Antibody Fv design against a secreted protein

The target is a secreted protein with this sequence: MKTHLAAAVGSAALTAGALLGAPAAGAQTAAYPTTPFDVTYGASYVRGTLTWYNRSVGVDATLRAVGCRRAWFGAYGASGNQLGAVSTSPKCDTTYKFKVPIPADAPGGAAYVIVCLDDGNANPLKCGRYNRP

The starting Fv has a heavy chain (HC) and a light chain (LC), each numbered sequentially: VH: EVQLQESGPSLVKPSQTLSLTCSVTGDSVTSRNWNWIRKFPGNKLEYMGYISYSGDTYYNPSLESRISITRDTSKNQYYLQLNSVTTEDTATYFCARIGYYTPSAYWGQGTTLTVSS VL: QAVVTQESALTTSPGETVTLTCRSSTGAVTPDHFTNWVQEKPDHLFTGLIGGFGLRIPGVPARFSGSLIGDKAALTITGAQTEDEAIYFCALLDETLLVFGGGTKLTVL

Predicted complex (target, then binder):
Amino acid sequence: MKTHLAAAVGSAALTAGALLGAPAAGAQTAAYPTTPFDVTYGASYVRGTLTWYNRSVGVDATLRAVGCRRAWFGAYGASGNQLGAVSTSPKCDTTYKFKVPIPADAPGGAAYVIVCLDDGNANPLKCGRYNRP
Amino acid sequence: EVQLQESGPSLVKPSQTLSLTCSVTGDSVTSRNWNWIRKFPGNKLEYMGYISYSGDTYYNPSLESRISITRDTSKNQYYLQLNSVTTEDTATYFCARIGYYTPSAYWGQGTTLTVSS
Amino acid sequence: QAVVTQESALTTSPGETVTLTCRSSTGAVTPDHFTNWVQEKPDHLFTGLIGGFGLRIPGVPARFSGSLIGDKAALTITGAQTEDEAIYFCALLDETLLVFGGGTKLTVL
């Protein structure tokens, strides 16, 4: 192994608090912040995670449709201007997993996201607002 | 491009049924939700209800006992029926297509209907 | 059903910025109320201005903008013009149906 333990390794010789925070070279890449979300209307829901990229917001989610339902997502700047939007197609009586980006191509990206569960006819049933952390 | 036009009688007697037609061009009545809205003398607007692209209807609770919205897909028209009218139903009636997620709004020019003896 | 409240009248001058507000009796206005703004000019000419989420409807002048301010929805006209004299209605989505406010008569002198 190099060497010593890894040997030492464990960087373990590191008994000070700083030792605990020392990242490996490849591990110094910062992860983008994430926000969990859950929008529920009766037995239907859309649940998942938002990932806040610089010029988009990633959605990784599950839509549970009791009746016909659609999930809709809008990204907004700090002044309330819409930067972009995306939705699923209508789904009926099913569970649907999906990953989609919400466009947010502006300096600073999205300040917040609106998530809506709708009736499949583009009429919202329930919405939630999620701010960039 | 999308146009809506109301038509029907301008006068109806109390206790009768008000019936109006909205003719749609530039879009299909089966592709969107279609609304009826009325404006009373003064500045008060009332949202009456809509028929969805799939044919389901949703009505203002204050009117639910008297209102019916229907459509004829072959004529590309949708209709308002209001039963048992009174003079308080005197208003200008509008058909409209209003978008929630993609901003759009198309209003007819309105038709004034008077309920009197 | 919610009661939606607007100023009954406002006066501004050409070139000034004016803000119209829209309040719900059920609490703060949120994006899921899908606030719509519509302008009425003489002879029942209704023109949509702002769709839900503060989005301008295509063809509407850039001086019109929609937002949420505090607990209310707001329509801001930046650099009002004399042709902006009209009645302005907001509508909020309450469950599956829109509820209109009482309208604001804007005078531009």

All structures and binding effects here are computed predictions, not measurements.

What does LC F34Y do in CDR-L1, where Phe34 rests against target Pro124 and Cys127? Prediction: affinity falls. The mutant has no reliable pose, perhaps because the added hydroxyl fits poorly against these nonpolar residues.

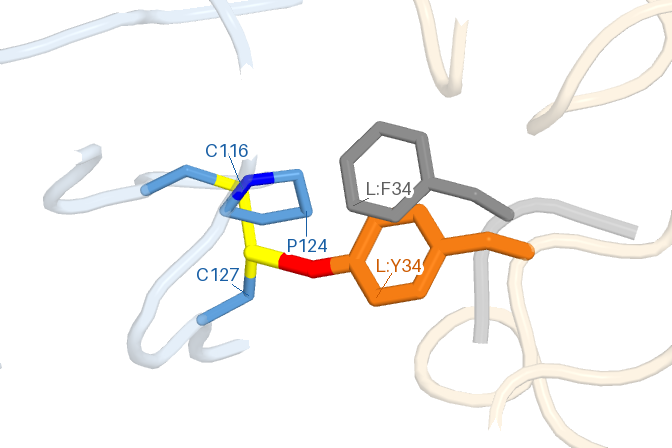
LC F34Y near target Cys116, Pro124 and Cys127, with the old side chain gray, the new orange and target residues blue. In every panel, a dashed line is a polar contact in that particular model; the text goes by what most predictions agree on, which may be fewer bonds.

HC Tyr100, in CDR-H3, also lies against target Pro124. What follows from Y100K? Prediction: binding is diminished, with no dependable placement. A flexible, charged lysine probably cannot match an aromatic face against proline.

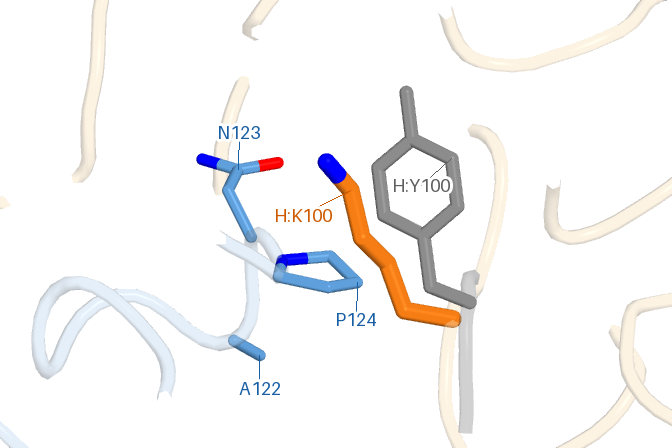
HC Y100K overlaid on the earlier pose, near target Ala122, Asn123 and Pro124.

What if LC F34Y is paired with LC L93G in CDR-L3, changing two residues that touch target Pro124? Prediction: affinity drops and the pose is uncertain. Glycine removes a nonpolar side chain, but F34Y is unfavorable alone, so glycine's share is unknown.

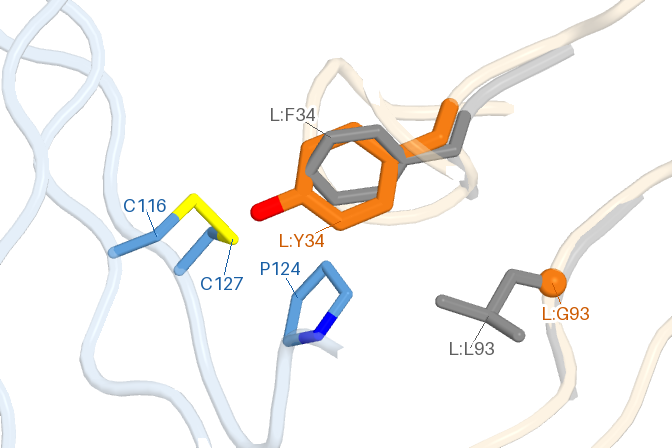
LC F34Y and L93G overlaid on the earlier pose, near target Cys116, Pro124 and Cys127.

In CDR-L3, LC Glu95 grazes target Pro124 and LC Thr96 has no lasting contact. How do E95D and T96S fare? Prediction: affinity rises, making this mutant the incumbent, the best design so far. Asp95 hydrogen-bonds to target Tyr41, while Ser96 brushes the neighboring target loop. HC Tyr50 and the HC Tyr101 backbone gain hydrogen bonds to target Asp119 and Gln82, respectively. The shorter acid may suit Tyr41, though neither replacement is tested alone.

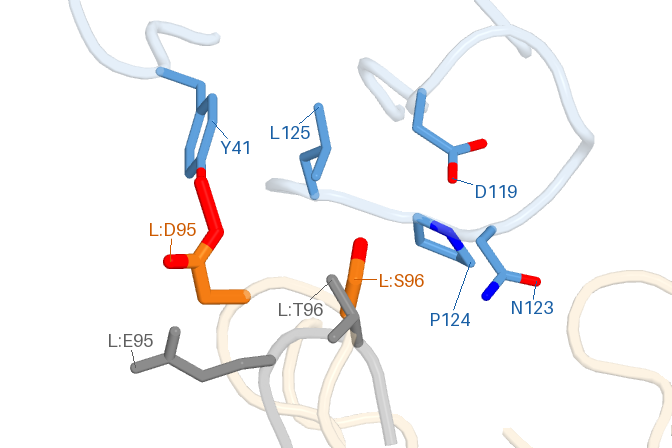
LC E95D and T96S with target Tyr41, Asp119, Asn123, Pro124 and Leu125.

What about LC P31I with LC L55Q? Pro31 in CDR-L1 makes no regular contact, and Leu55 in CDR-L2 skims target Tyr76 and Gly80. Prediction: the pair boosts binding and is carried forward. Gln55 hydrogen-bonds to the target Gly80 backbone, which leucine's side chain cannot do, and LC Phe53 gains packing on target Trp72 and Cys116. Ile31 stays clear of the target, but the credit cannot be divided.

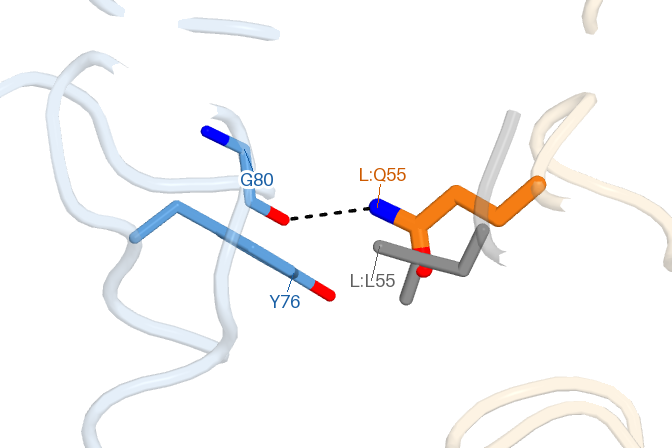
LC L55Q with target Tyr76 and Gly80.

HC Tyr101 in CDR-H3 contacts target Trp72, Cys116, Ala122 and Pro124 and hydrogen-bonds to Asp118. LC Phe34 now spans target Pro124 through Cys127. What comes of HC Y101F with LC F34T? Prediction: affinity falls sharply, leaving no trustworthy pose. Losing the hydroxyl at 101, the ring at 34, or both could be responsible.

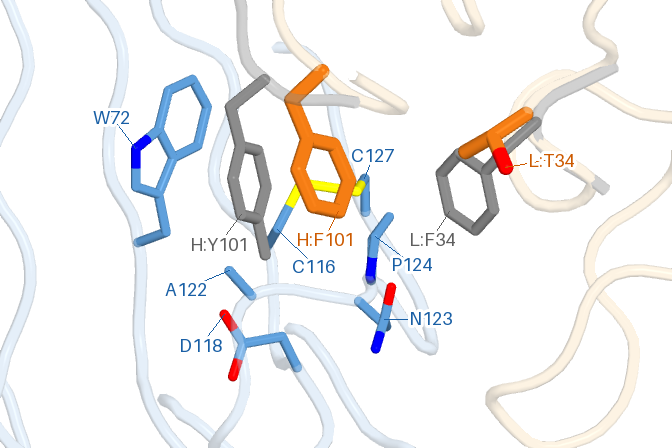
HC Y101F and LC F34T overlaid on the earlier pose, near target Trp72, Asp118, Pro124 and Cys127.

How does HC S52K affect CDR-H2, where Ser52 hydrogen-bonds to target Asn121? Prediction: binding is greatly diminished, and the complex cannot be placed reliably. Lysine is probably too long for a spot where a small hydroxyl meets the target loop.

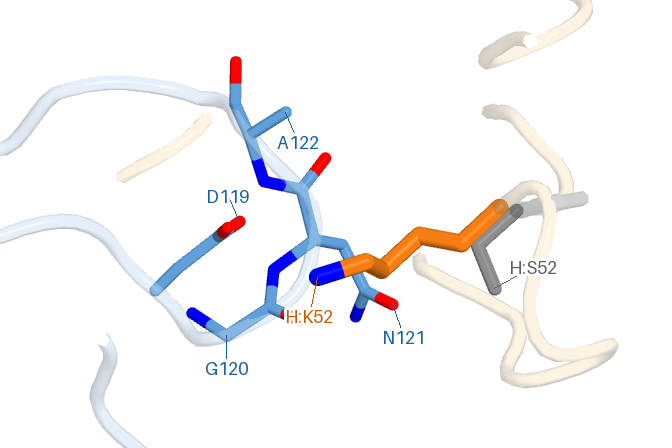
HC S52K overlaid on the earlier pose, near target Asp119, Gly120, Asn121 and Ala122.

HC Asp56 in CDR-H2 only brushes target Asn121, while LC Phe34 covers the target's Pro124 to Cys127 stretch. What do HC D56S and LC F34Q bring? Prediction: a steep fall in affinity, without a dependable pose. Polar glutamine may be a poor substitute for the ring, although D56S could contribute.

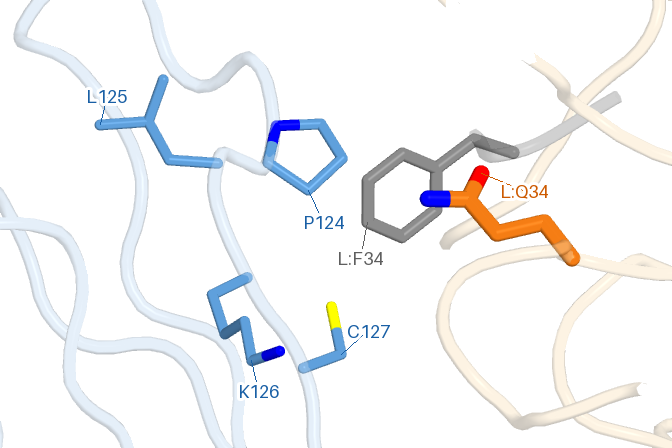
LC F34Q with target Pro124, Leu125, Lys126 and Cys127.

What happens when HC N33Q accompanies LC F34R at that same stretch? Asn33, in CDR-H1, hydrogen-bonds to the target Asn121 backbone. Prediction: affinity declines. Gln33 loses that bond, Arg34 keeps only target Pro124, and LC Leu93 slips off the proline. Both the longer amide and the charged arginine may fit less closely.

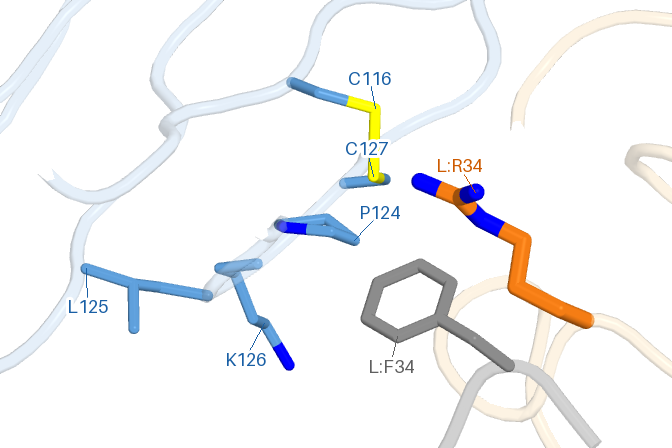
LC F34R with target Cys116, Pro124, Leu125, Lys126 and Cys127.

Neither HC Gly99 nor HC Ala105 in CDR-H3 consistently touches the target. What is the effect of G99L with A105Q? Prediction: binding gets a boost, giving a new incumbent. The new residues also stay off the target, so contacts do not explain the gain. An effect on loop shape is possible.

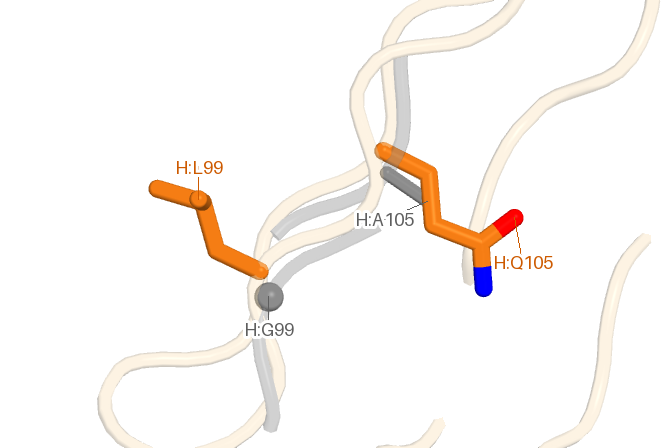
HC G99L and A105Q, with the old binder overlaid on the new pose and no target residue close enough to draw.

How do HC Y101P and T102A compare with the incumbent, whose Tyr101 sits among target Trp72, Cys116, Asp118 and Pro124 and whose Thr102 grazes Gln82? Prediction: affinity plunges and no convincing pose emerges. Proline removes the aromatic ring and hydroxyl and constrains the backbone, a plausible cause, though T102A is not isolated.

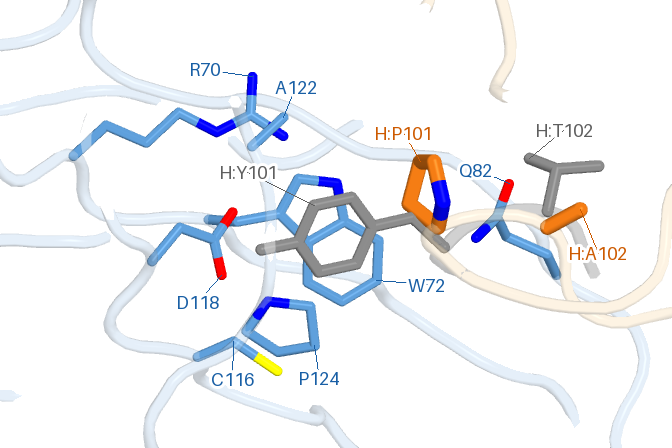
HC Y101P and T102A with target Trp72, Gln82, Cys116, Asp118 and Pro124.

What if HC Y101L changes that same site alongside HC Y53F, at a CDR-H2 residue touching target Lys2 and Asn121? Prediction: binding is diminished. Phe53 retains only Asn121. Leu101 still packs against target Trp72, Cys116 and Pro124 but loses the Asp118 hydrogen bond, and HC Tyr50 loses its bond to target Asp119. Nonpolar bulk seems to do only part of tyrosine's job.

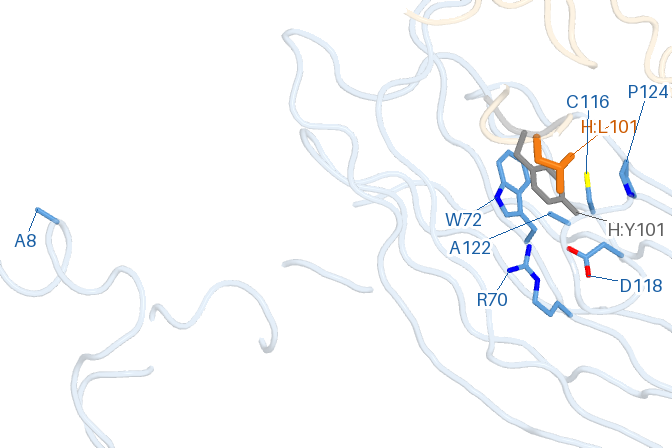
HC Y101L with target Trp72, Cys116, Asp118, Ala122 and Pro124.

Consider HC Y101A, again at the residue facing target Trp72 and Asp118, with LC S96I, where serine skims target Tyr41 and Leu125. Which way does binding move? Prediction: affinity falls a long way, and placement is unreliable. Alanine probably leaves the tyrosine's space unfilled, while isoleucine's role is unresolved.

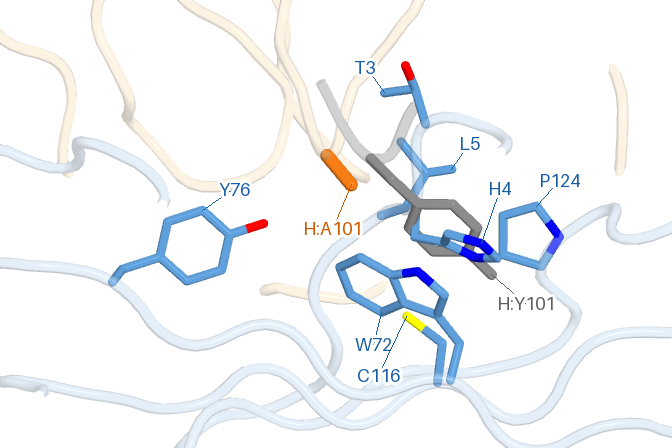
HC Y101A with target Trp72, Tyr76, Cys116 and Pro124.

LC Asp32 in CDR-L1 forms a salt bridge with target Lys126. What does D32S do? Prediction: affinity rises markedly, and this mutant becomes the incumbent. Ser32 still touches Lys126 and hydrogen-bonds to the target Cys127 backbone, while LC Ile31 now packs on target Cys127, Gly128 and Arg129. The small serine may let the loop settle against this strand, outweighing the lost salt bridge.

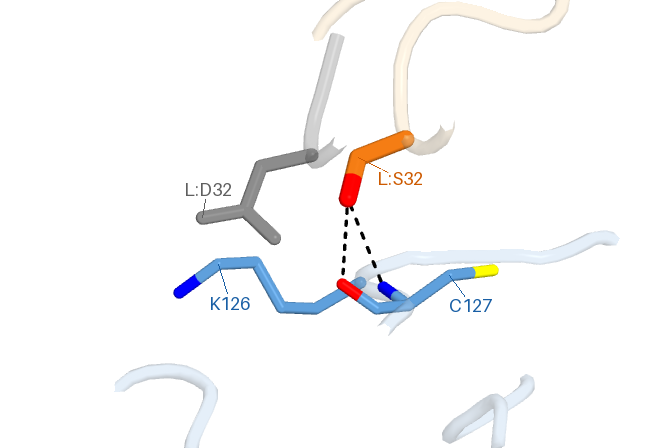
LC D32S with target Lys126 and Cys127.

How does HC Y53K fare with LC S32K, given that Tyr53 leans on target Asn121 and Ser32 engages target Lys126 and Cys127? Prediction: binding is strongly diminished. Lys53 keeps Asn121 but approaches the like-charged target Arg70, and Lys32 loses the backbone bond, merely brushing Cys127. Charge repulsion and poorer fit may both matter.

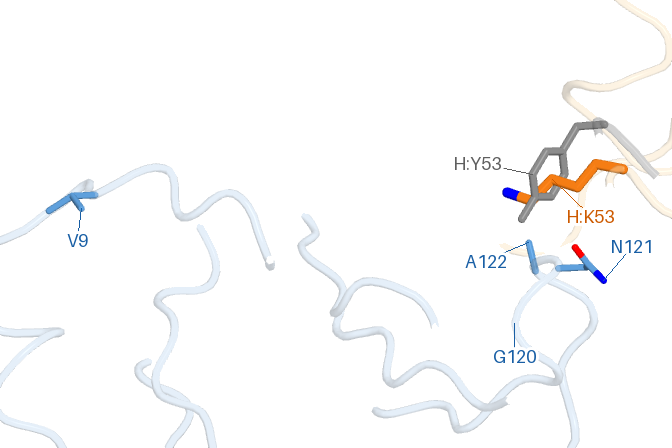
HC Y53K with target Val9, Gly120, Asn121 and Ala122.

What results from LC F34Y with LC L93I, where both original residues meet target Pro124 and Phe34 also meets Cys127? Prediction: a large fall in affinity. Both replacements still touch Pro124, but Tyr34 loses Cys127, and LC Phe53 trades target Tyr76 for Cys127. The hydroxyl or isoleucine's branching may shift the packing, though these modest changes hardly explain the size of the fall.

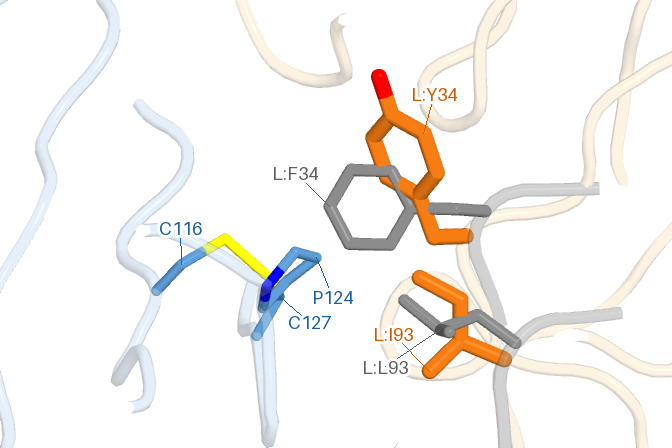
LC F34Y and L93I with target Cys116, Pro124 and Cys127.

The best design overall carries HC G99L and A105Q with LC P31I, D32S, L55Q, E95D and T96S. Its modelled interface is confident, and its predicted affinity is far above the start.

Its sequence is: VH: EVQLQESGPSLVKPSQTLSLTCSVTGDSVTSRNWNWIRKFPGNKLEYMGYISYSGDTYYNPSLESRISITRDTSKNQYYLQLNSVTTEDTATYFCARILYYTPSQYWGQGTTLTVSS VL: QAVVTQESALTTSPGETVTLTCRSSTGAVTISHFTNWVQEKPDHLFTGLIGGFGQRIPGVPARFSGSLIGDKAALTITGAQTEDEAIYFCALLDDSLLVFGGGTKLTVL

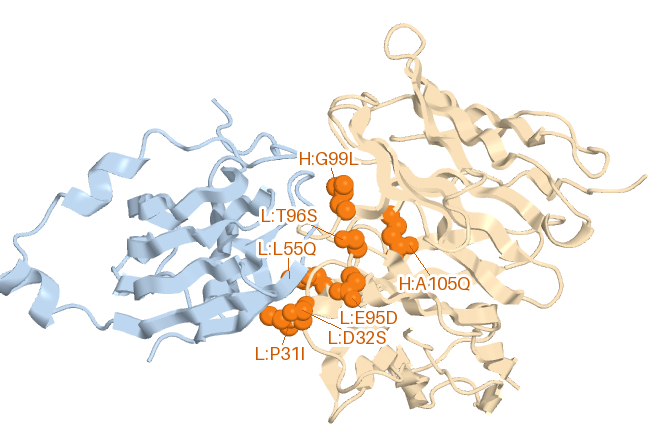
The final complex, with the target pale blue, the binder pale orange and side chains that differ from the start as orange spheres.

The predictions favor a binder that surrounds the target loop from Asp119 to Pro124 and covers the adjoining strands. Target Pro124 prefers aromatic and nonpolar partners: HC Tyr100, LC Phe34 and LC Leu93. HC Tyr101 combines packing on target Trp72 and Cys116 with a hydrogen bond to Asp118, and every mutant that changes it fares worse, though each carries another replacement. LC Phe53 and Ile31 extend the nonpolar cover over target Ile114.

Around this core, the predictions favor well-placed polar groups: HC Asn33, Tyr50 and Ser52 for target Asn121 and Asn123, LC Asp95 for target Tyr41, and LC Gln55 for the target Gly80 backbone. The clearest single gain is a small, neutral serine at LC 32, bonding to the target Cys127 backbone. They disfavor lysine at HC 52 or 100, probably also at HC 53 or LC 32, and even an added hydroxyl on LC Phe34.